Q: What surface of the target does this binder cover?

A: A mostly helical face of a DNA alkylation repair protein from Trichococcus flocculiformis, where aromatic and aliphatic side chains lie among charged ones. The structures, and the effect of every mutation, are computed rather than measured.

Q: Here is the target: GFKSKTDTVLLEEIIKNNLNQKEFFINKAIGWSLRDFSKTNPVWVRAFISAHKDDLSSLSIREGSKYV

And the starting design, an 82-residue minibinder: QSFSLIVPVAFLQDLASFPAESRRKGVLIVVRRFMERVGVSEEKREKLLKLAEEIAEAPETDEELGDELFDVFDEVIEEAEQ

Predicted starting complex, target first:
Amino acid sequence: GFKSKTDTVLLEEIIKNNLNQKEFFINKAIGWSLRDFSKTNPVWVRAFISAHKDDLSSLSIREGSKYV
Amino acid sequence: QSFSLIVPVAFLQDLASFPAESRRKGVLIVVRRFMERVGVSEEKREKLLKLAEEIAEAPETDEELGDELFDVFDEVIEEAEQ
Repeated sequence: GFKSKTDTVLLEEIIKNNLNQKEFFINKAIGWSLRDFSKTNPVWVRAFISAHKDDLSSLSIREGSKYV
Repeated sequence: QSFSLIVPVAFLQDLASFPAESRRKGVLIVVRRFMERVGVSEEKREKLLKLAEEIAEAPETDEELGDELFDVFDEVIEEAEQ
């Protein structure tokens, strides 16, 4: 629905604008956002992490993939 | 629509709005905004503020304090979703 579409558009935009950061709190927050959203749409989160594995920090990947 | 569904994204967006050199000190402001978005017990409020203040005052990034802060976020979100 609209809410799910709005959530993925927003999540994708803000994460993409902050990829390749070396800052712990940014990368932790990216991971947290992905982990939390995976409760709603694990398929999307798995696909997003796979598509951005070279740009996401290892911390973001580890945290974001905890439940997927 | 619950703000708890978008709370981690709002946190990320708020934190990213600070310049890199002041982002750690900005954590306290962003934690206060998080608590305004989510119902927080007095116990969790005191714990979040203490951690955020320690993070802001630290001479460099302390990942253990950061991990603790985000663990408390998870606890607060889980409680709000119950």

How do they meet?

A: Binder helix 1 lies across the target's I14, I26, A29 and W32. Helices 2 and 3 reach the target's F25, while helix 4 covers W32 and forms salt bridges with K28 and R35. This design is the first parent, the best so far against which a mutant is judged.

Q: The binder's V40 is in a loop, with no steady target contact. What happens to binding with V40→A?

A: It likely stays put, so the parent stands. Alanine makes no steady contact either, and the loop seems to tolerate a smaller side chain.

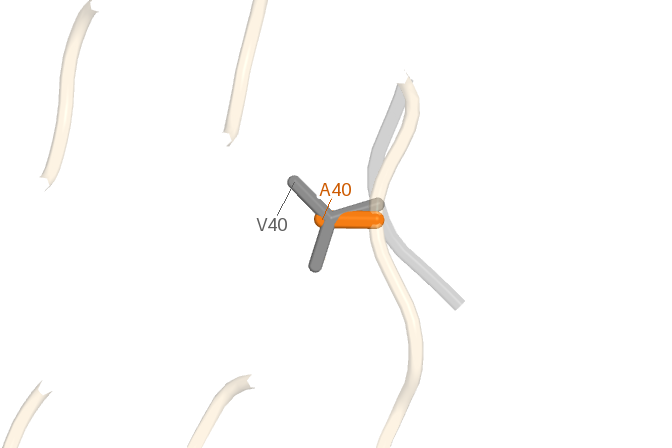
V40→A, with no target residue near enough to draw; close-ups show the old side chain in gray, the new in orange and target residues in blue. Throughout, dashed lines are the polar contacts of just the one model drawn; the discussion ignores those that don't recur across predictions.

Q: Next is R24→G + L69→R + F70→R. Binder R24 rests on target F25, L69 has no steady contact, and F70 lies against target F25, K28, A29 and W32. True or false: predicted binding weakens.

A: True, and by a lot. The binder shifts, G24 loses F25, and R69 finds no partner. R70 sits by the target's F24, near its like-charged R62, and binder D67 loses its salt bridge to K28. Removing the central aromatic ring is a plausible cause, though the mutations aren't separated.

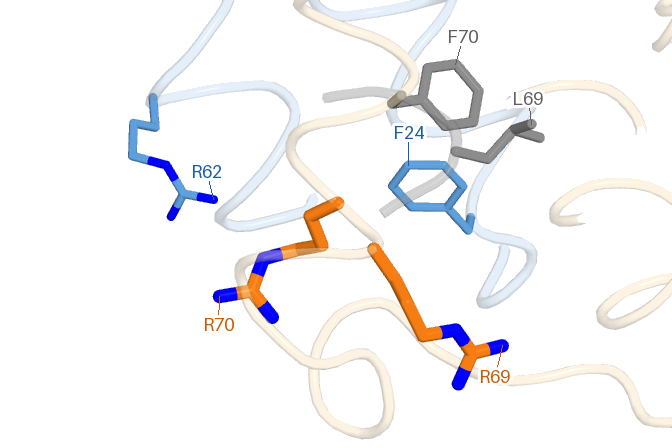
F70→R and L69→R, with the old binder laid onto the new pose, beside target F24 and R62.

Q: Would F70→E alone, replacing that same ring, hurt how the binder sticks?

A: Yes, it's predicted to hurt. Glutamate forms salt bridges with target K28 and R35, but loses F25 and A29 and approaches the target's own E63. Binder F11 also slips off A29, and F34 off W32. Ion pairs apparently cannot replace broad nonpolar packing here.

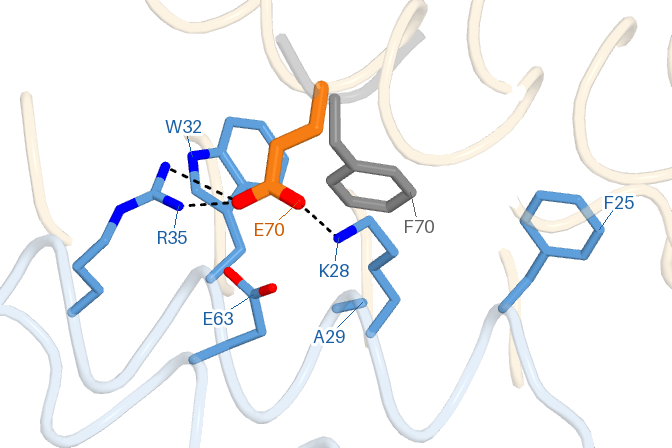
F70→E among target F25, K28, A29, W32, R35 and E63.

Q: Binder I55, in helix 3, touches target F25. Describe how I55→M binds compared with the parent.

A: More weakly, by prediction. Methionine still reaches F25, but binder L12 and R23 lose target I26, and binder D74 nears the like-charged target D36. Swapping a branched side chain for a flexible one may disturb how the helices sit.

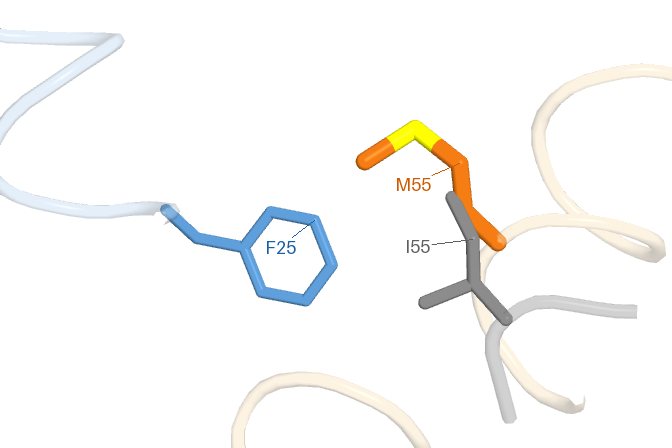
I55→M beside target F25.

Q: Binder V7 grazes target W32, L15 lies on F25 and I26, and F70 fills its central site. What happens with V7→S + L15→P + F70→V?

A: Binding likely drops sharply. No reliable bound arrangement emerges, so there are no new contacts to read. Proline could disrupt helix 1, and valine covers far less than phenylalanine, but the blame can't be divided.

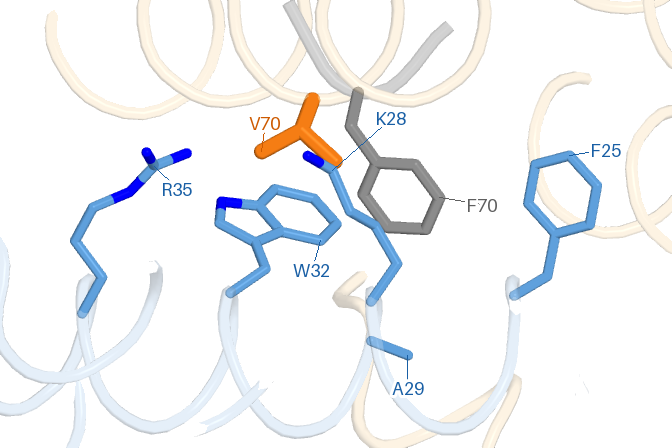
F70→V with target F25, K28, A29, W32 and R35.

Q: Binder F11 sits against target A29 and W32, and binder E63 against F24. True or false: F11→Y + E63→Q lowers predicted binding.

A: True, it comes out weaker. Both new residues keep the same partners, so the contacts don't explain it. Tyrosine's hydroxyl may suit a nonpolar site poorly, or the lost charge may matter.

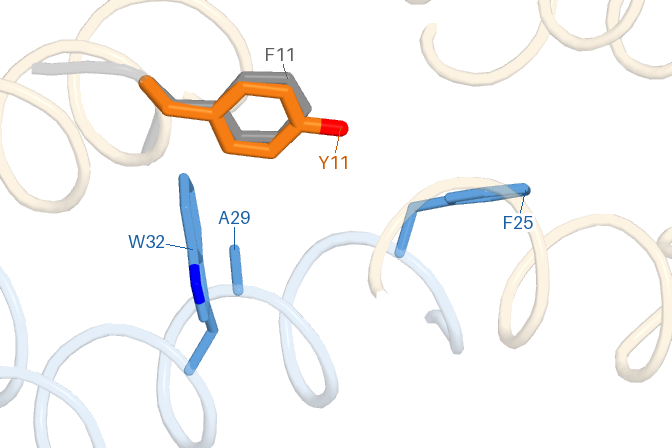
F11→Y with target F25, A29 and W32.

Q: Would E63→F, at that binder position beside target F24, hurt?

A: Yes, the prediction is for weaker binding. The ring touches F24, as glutamate did, and binder D74 moves near target D36, an unfavorable pairing. An aromatic neighbor evidently doesn't guarantee that another ring will help.

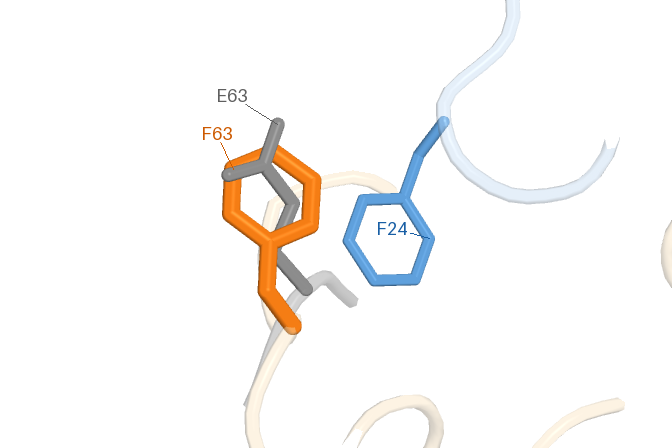
E63→F beside target F24.

Q: Binder V27, in helix 2, touches target F25, as F70 does. How does V27→I + F70→L compare with the parent?

A: It is expected to bind more weakly. I27 has no steady contact, L70 keeps target K28 and W32 but loses F25 and A29, and binder L15 loses I26. Thinner coverage around F25 is a likely reason, with either mutation possibly contributing.

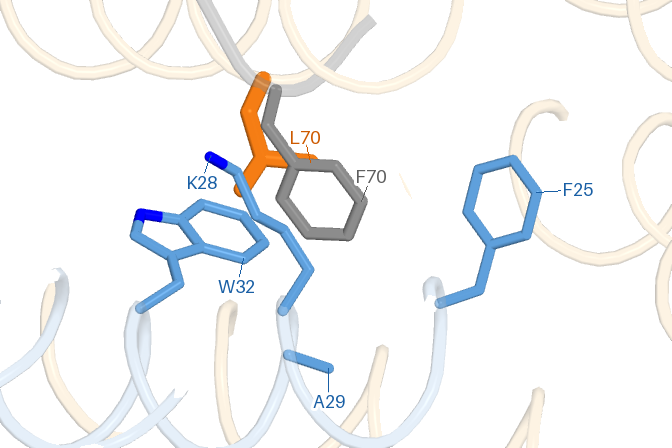
F70→L with target F25, K28, A29 and W32.

Q: Binder A16, in helix 1, only brushes target N18 and I26. What happens with A16→G?

A: Binding likely goes up, and this mutant becomes the parent. Glycine brushes the same residues, so the contacts offer no explanation. It usually destabilizes helices, but here removing a methyl group may let neighboring residues settle better.

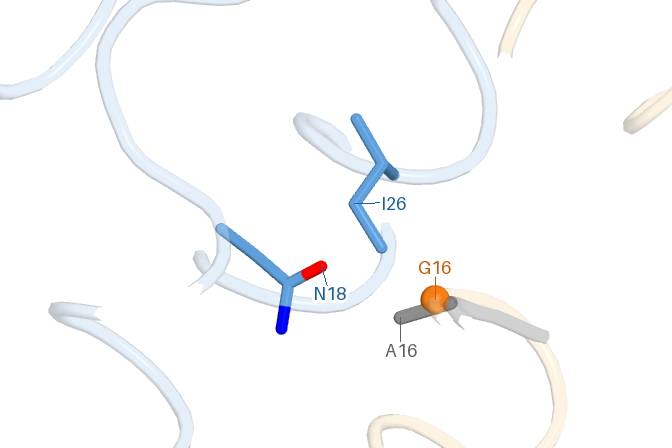
A16→G near target N18 and I26.

Q: Binder S2 has no steady contact, and L15 lies on target F25 and I26. True or false: S2→G + L15→M weakens predicted binding.

A: True. G2 stays unengaged, and M15 keeps F25 but loses I26. Despite gains elsewhere, binder V9 also loses target L11, and R24 loses F25. Leucine's branched shape may fit better, though the added glycine could contribute.

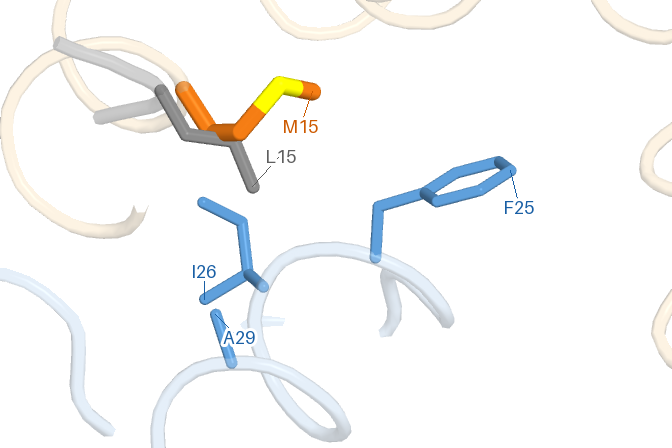
L15→M with target F25, I26 and A29.

Q: Binder V27 touches target F25, while G39 is in a loop without steady contact. Would V27→M + G39→P hurt?

A: No, it should help, and both pass into the new parent. M27 keeps F25, and P39 stays off the target. Binder S4 and L5 gain hydrogen bonds to target D36, and V9 reaches I14. The longer methionine or a stiffer loop may seat helix 1 better.

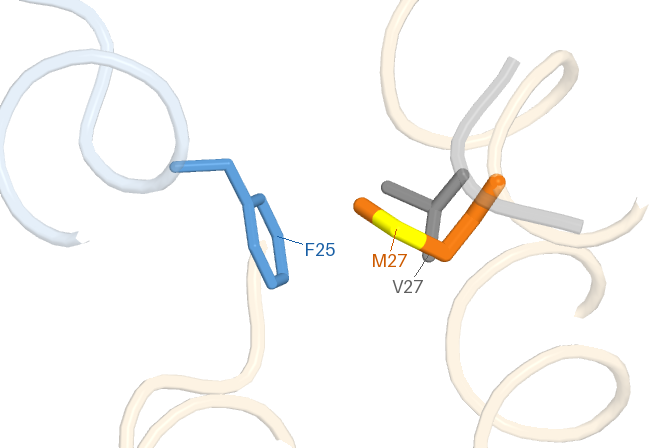
V27→M beside target F25.

Q: Binder Q1 has no steady contact. P8 lies on target W32, S33 and D36, with a backbone hydrogen bond to S33, and V9 touches L10, L11 and I14. Describe how Q1→M + P8→I + V9→L binds.

A: More tightly than the parent, in the prediction, and all three carry forward. M1 rests on target D7 and L10, with a backbone hydrogen bond to D7. I8 keeps proline's neighbors without the hydrogen bond, and L9 keeps L11 and I14. Some contacts of binder L5 and L12 disappear, but larger nonpolar side chains and a proline-free helix may outweigh that.

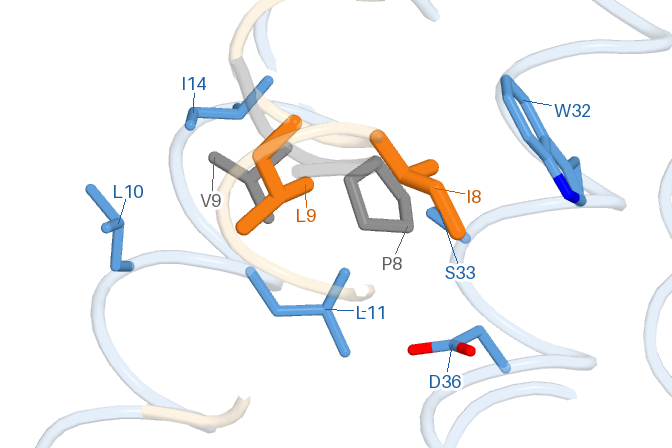
P8→I and V9→L with target L10, L11, I14, W32, S33 and D36.

Q: Binder D67, in helix 4, forms a salt bridge with target K28. What happens with D67→E?

A: Binding likely stays level, and the parent keeps D67. Glutamate preserves the bridge and also touches target F24. Either acid seems able to reach the flexible lysine.

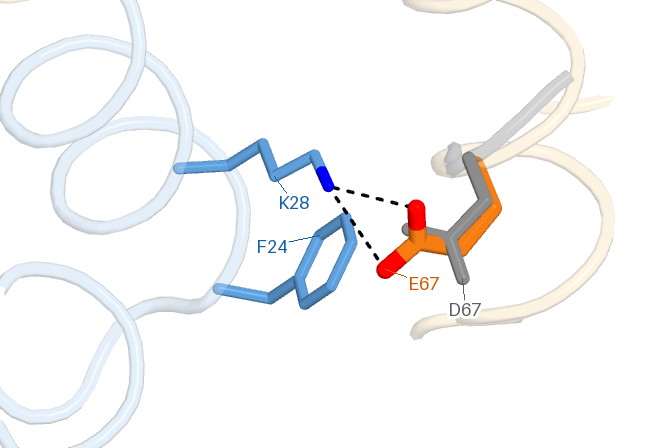
D67→E with target F24 and K28.

Q: Binder F11 meets target A29 and W32, and F73 also meets W32. True or false: F11→Q + F73→V weakens predicted binding.

A: True, it becomes much weaker. Q11 loses A29 and hardly reaches W32, although V73 still touches it. Binder L5 loses its hydrogen bond to target D36. Stripping both rings from around the tryptophan probably costs packing, perhaps within the binder too.

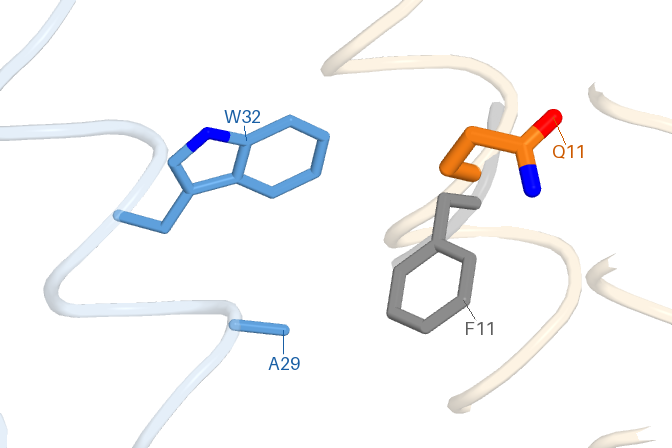
F11→Q with target A29 and W32.

Q: Binder M1 engages target D7 and L10, while P39 has no steady contact. Would reverting them, M1→Q + P39→G, hurt?

A: No, likely no real effect, and the parent stays. Q1 touches only D7, G39 remains off the target, and binder F34 picks up W32. This suggests the earlier gains owe more to M27 and to I8 or L9, unless the reversions offset each other.

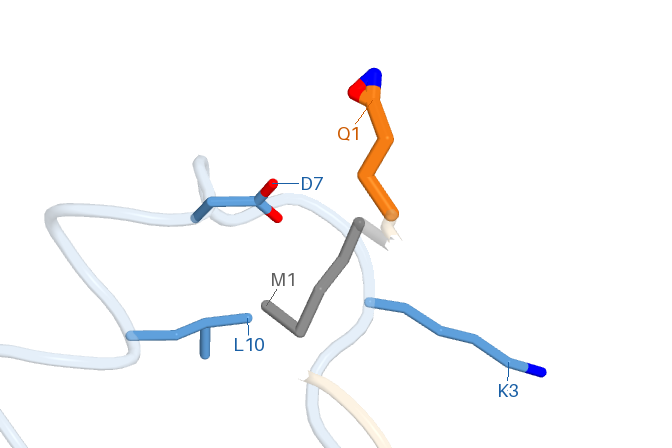
M1→Q near target K3, D7 and L10.

Q: Binder L9 touches target L11 and I14, and A20, in helix 2, touches E23. How does L9→F + A20→W compare?

A: It is predicted to bind far more weakly. Both rings keep the old partners, while binder M1 loses target L10. The contacts say little about so large a drop; either bulky ring may crowd its site.

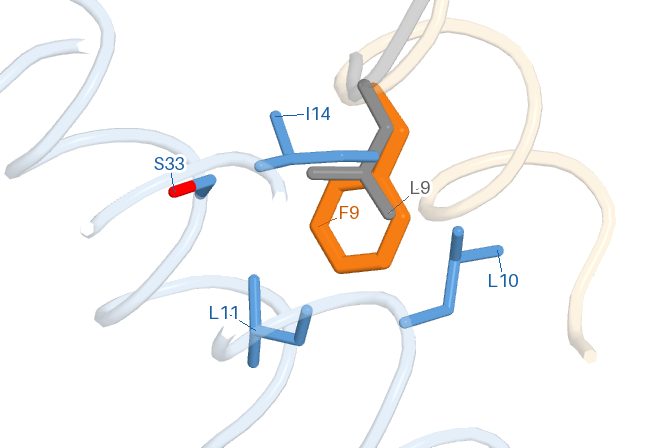
L9→F with target L10, L11, I14 and S33.

Q: Which design is best overall?

A: The one carrying Q1→M + P8→I + V9→L + A16→G + V27→M + G39→P. It has a confidently modelled interface and is predicted to bind far better than the start.

Its sequence is: MSFSLIVILAFLQDLGSFPAESRRKGMLIVVRRFMERVPVSEEKREKLLKLAEEIAEAPETDEELGDELFDVFDEVIEEAEQ

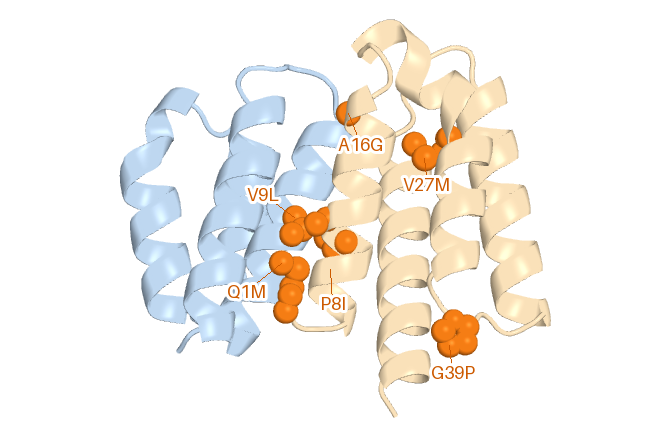
The final complex, with the target pale blue, the binder pale orange and side chains that differ from the start as orange spheres.

Q: What does this target want from a binder?

A: The predictions favor nonpolar coverage of its W32, A29, F25 and I26. On the binder, that means phenylalanine at 70, probably also at 11 and 73, with L12, L15, M27 and I55 alongside. Medium aliphatic side chains appear to suit positions 8 and 9, and glycine is favored at 16. Around the edge, an acid at 67 pairs with target K28, D74 pairs with R35, and S4 and L5 hydrogen-bond to D36. Binder positions 1, 39 and 40 look tolerant.

The predictions argue against charge at binder position 70, methionine at 55 and phenylalanine at 63. With less certainty, since these mutations came in combinations, they also disfavor shrinking the rings around target W32, replacing binder L15, and adding bulky aromatics at 9 and 20.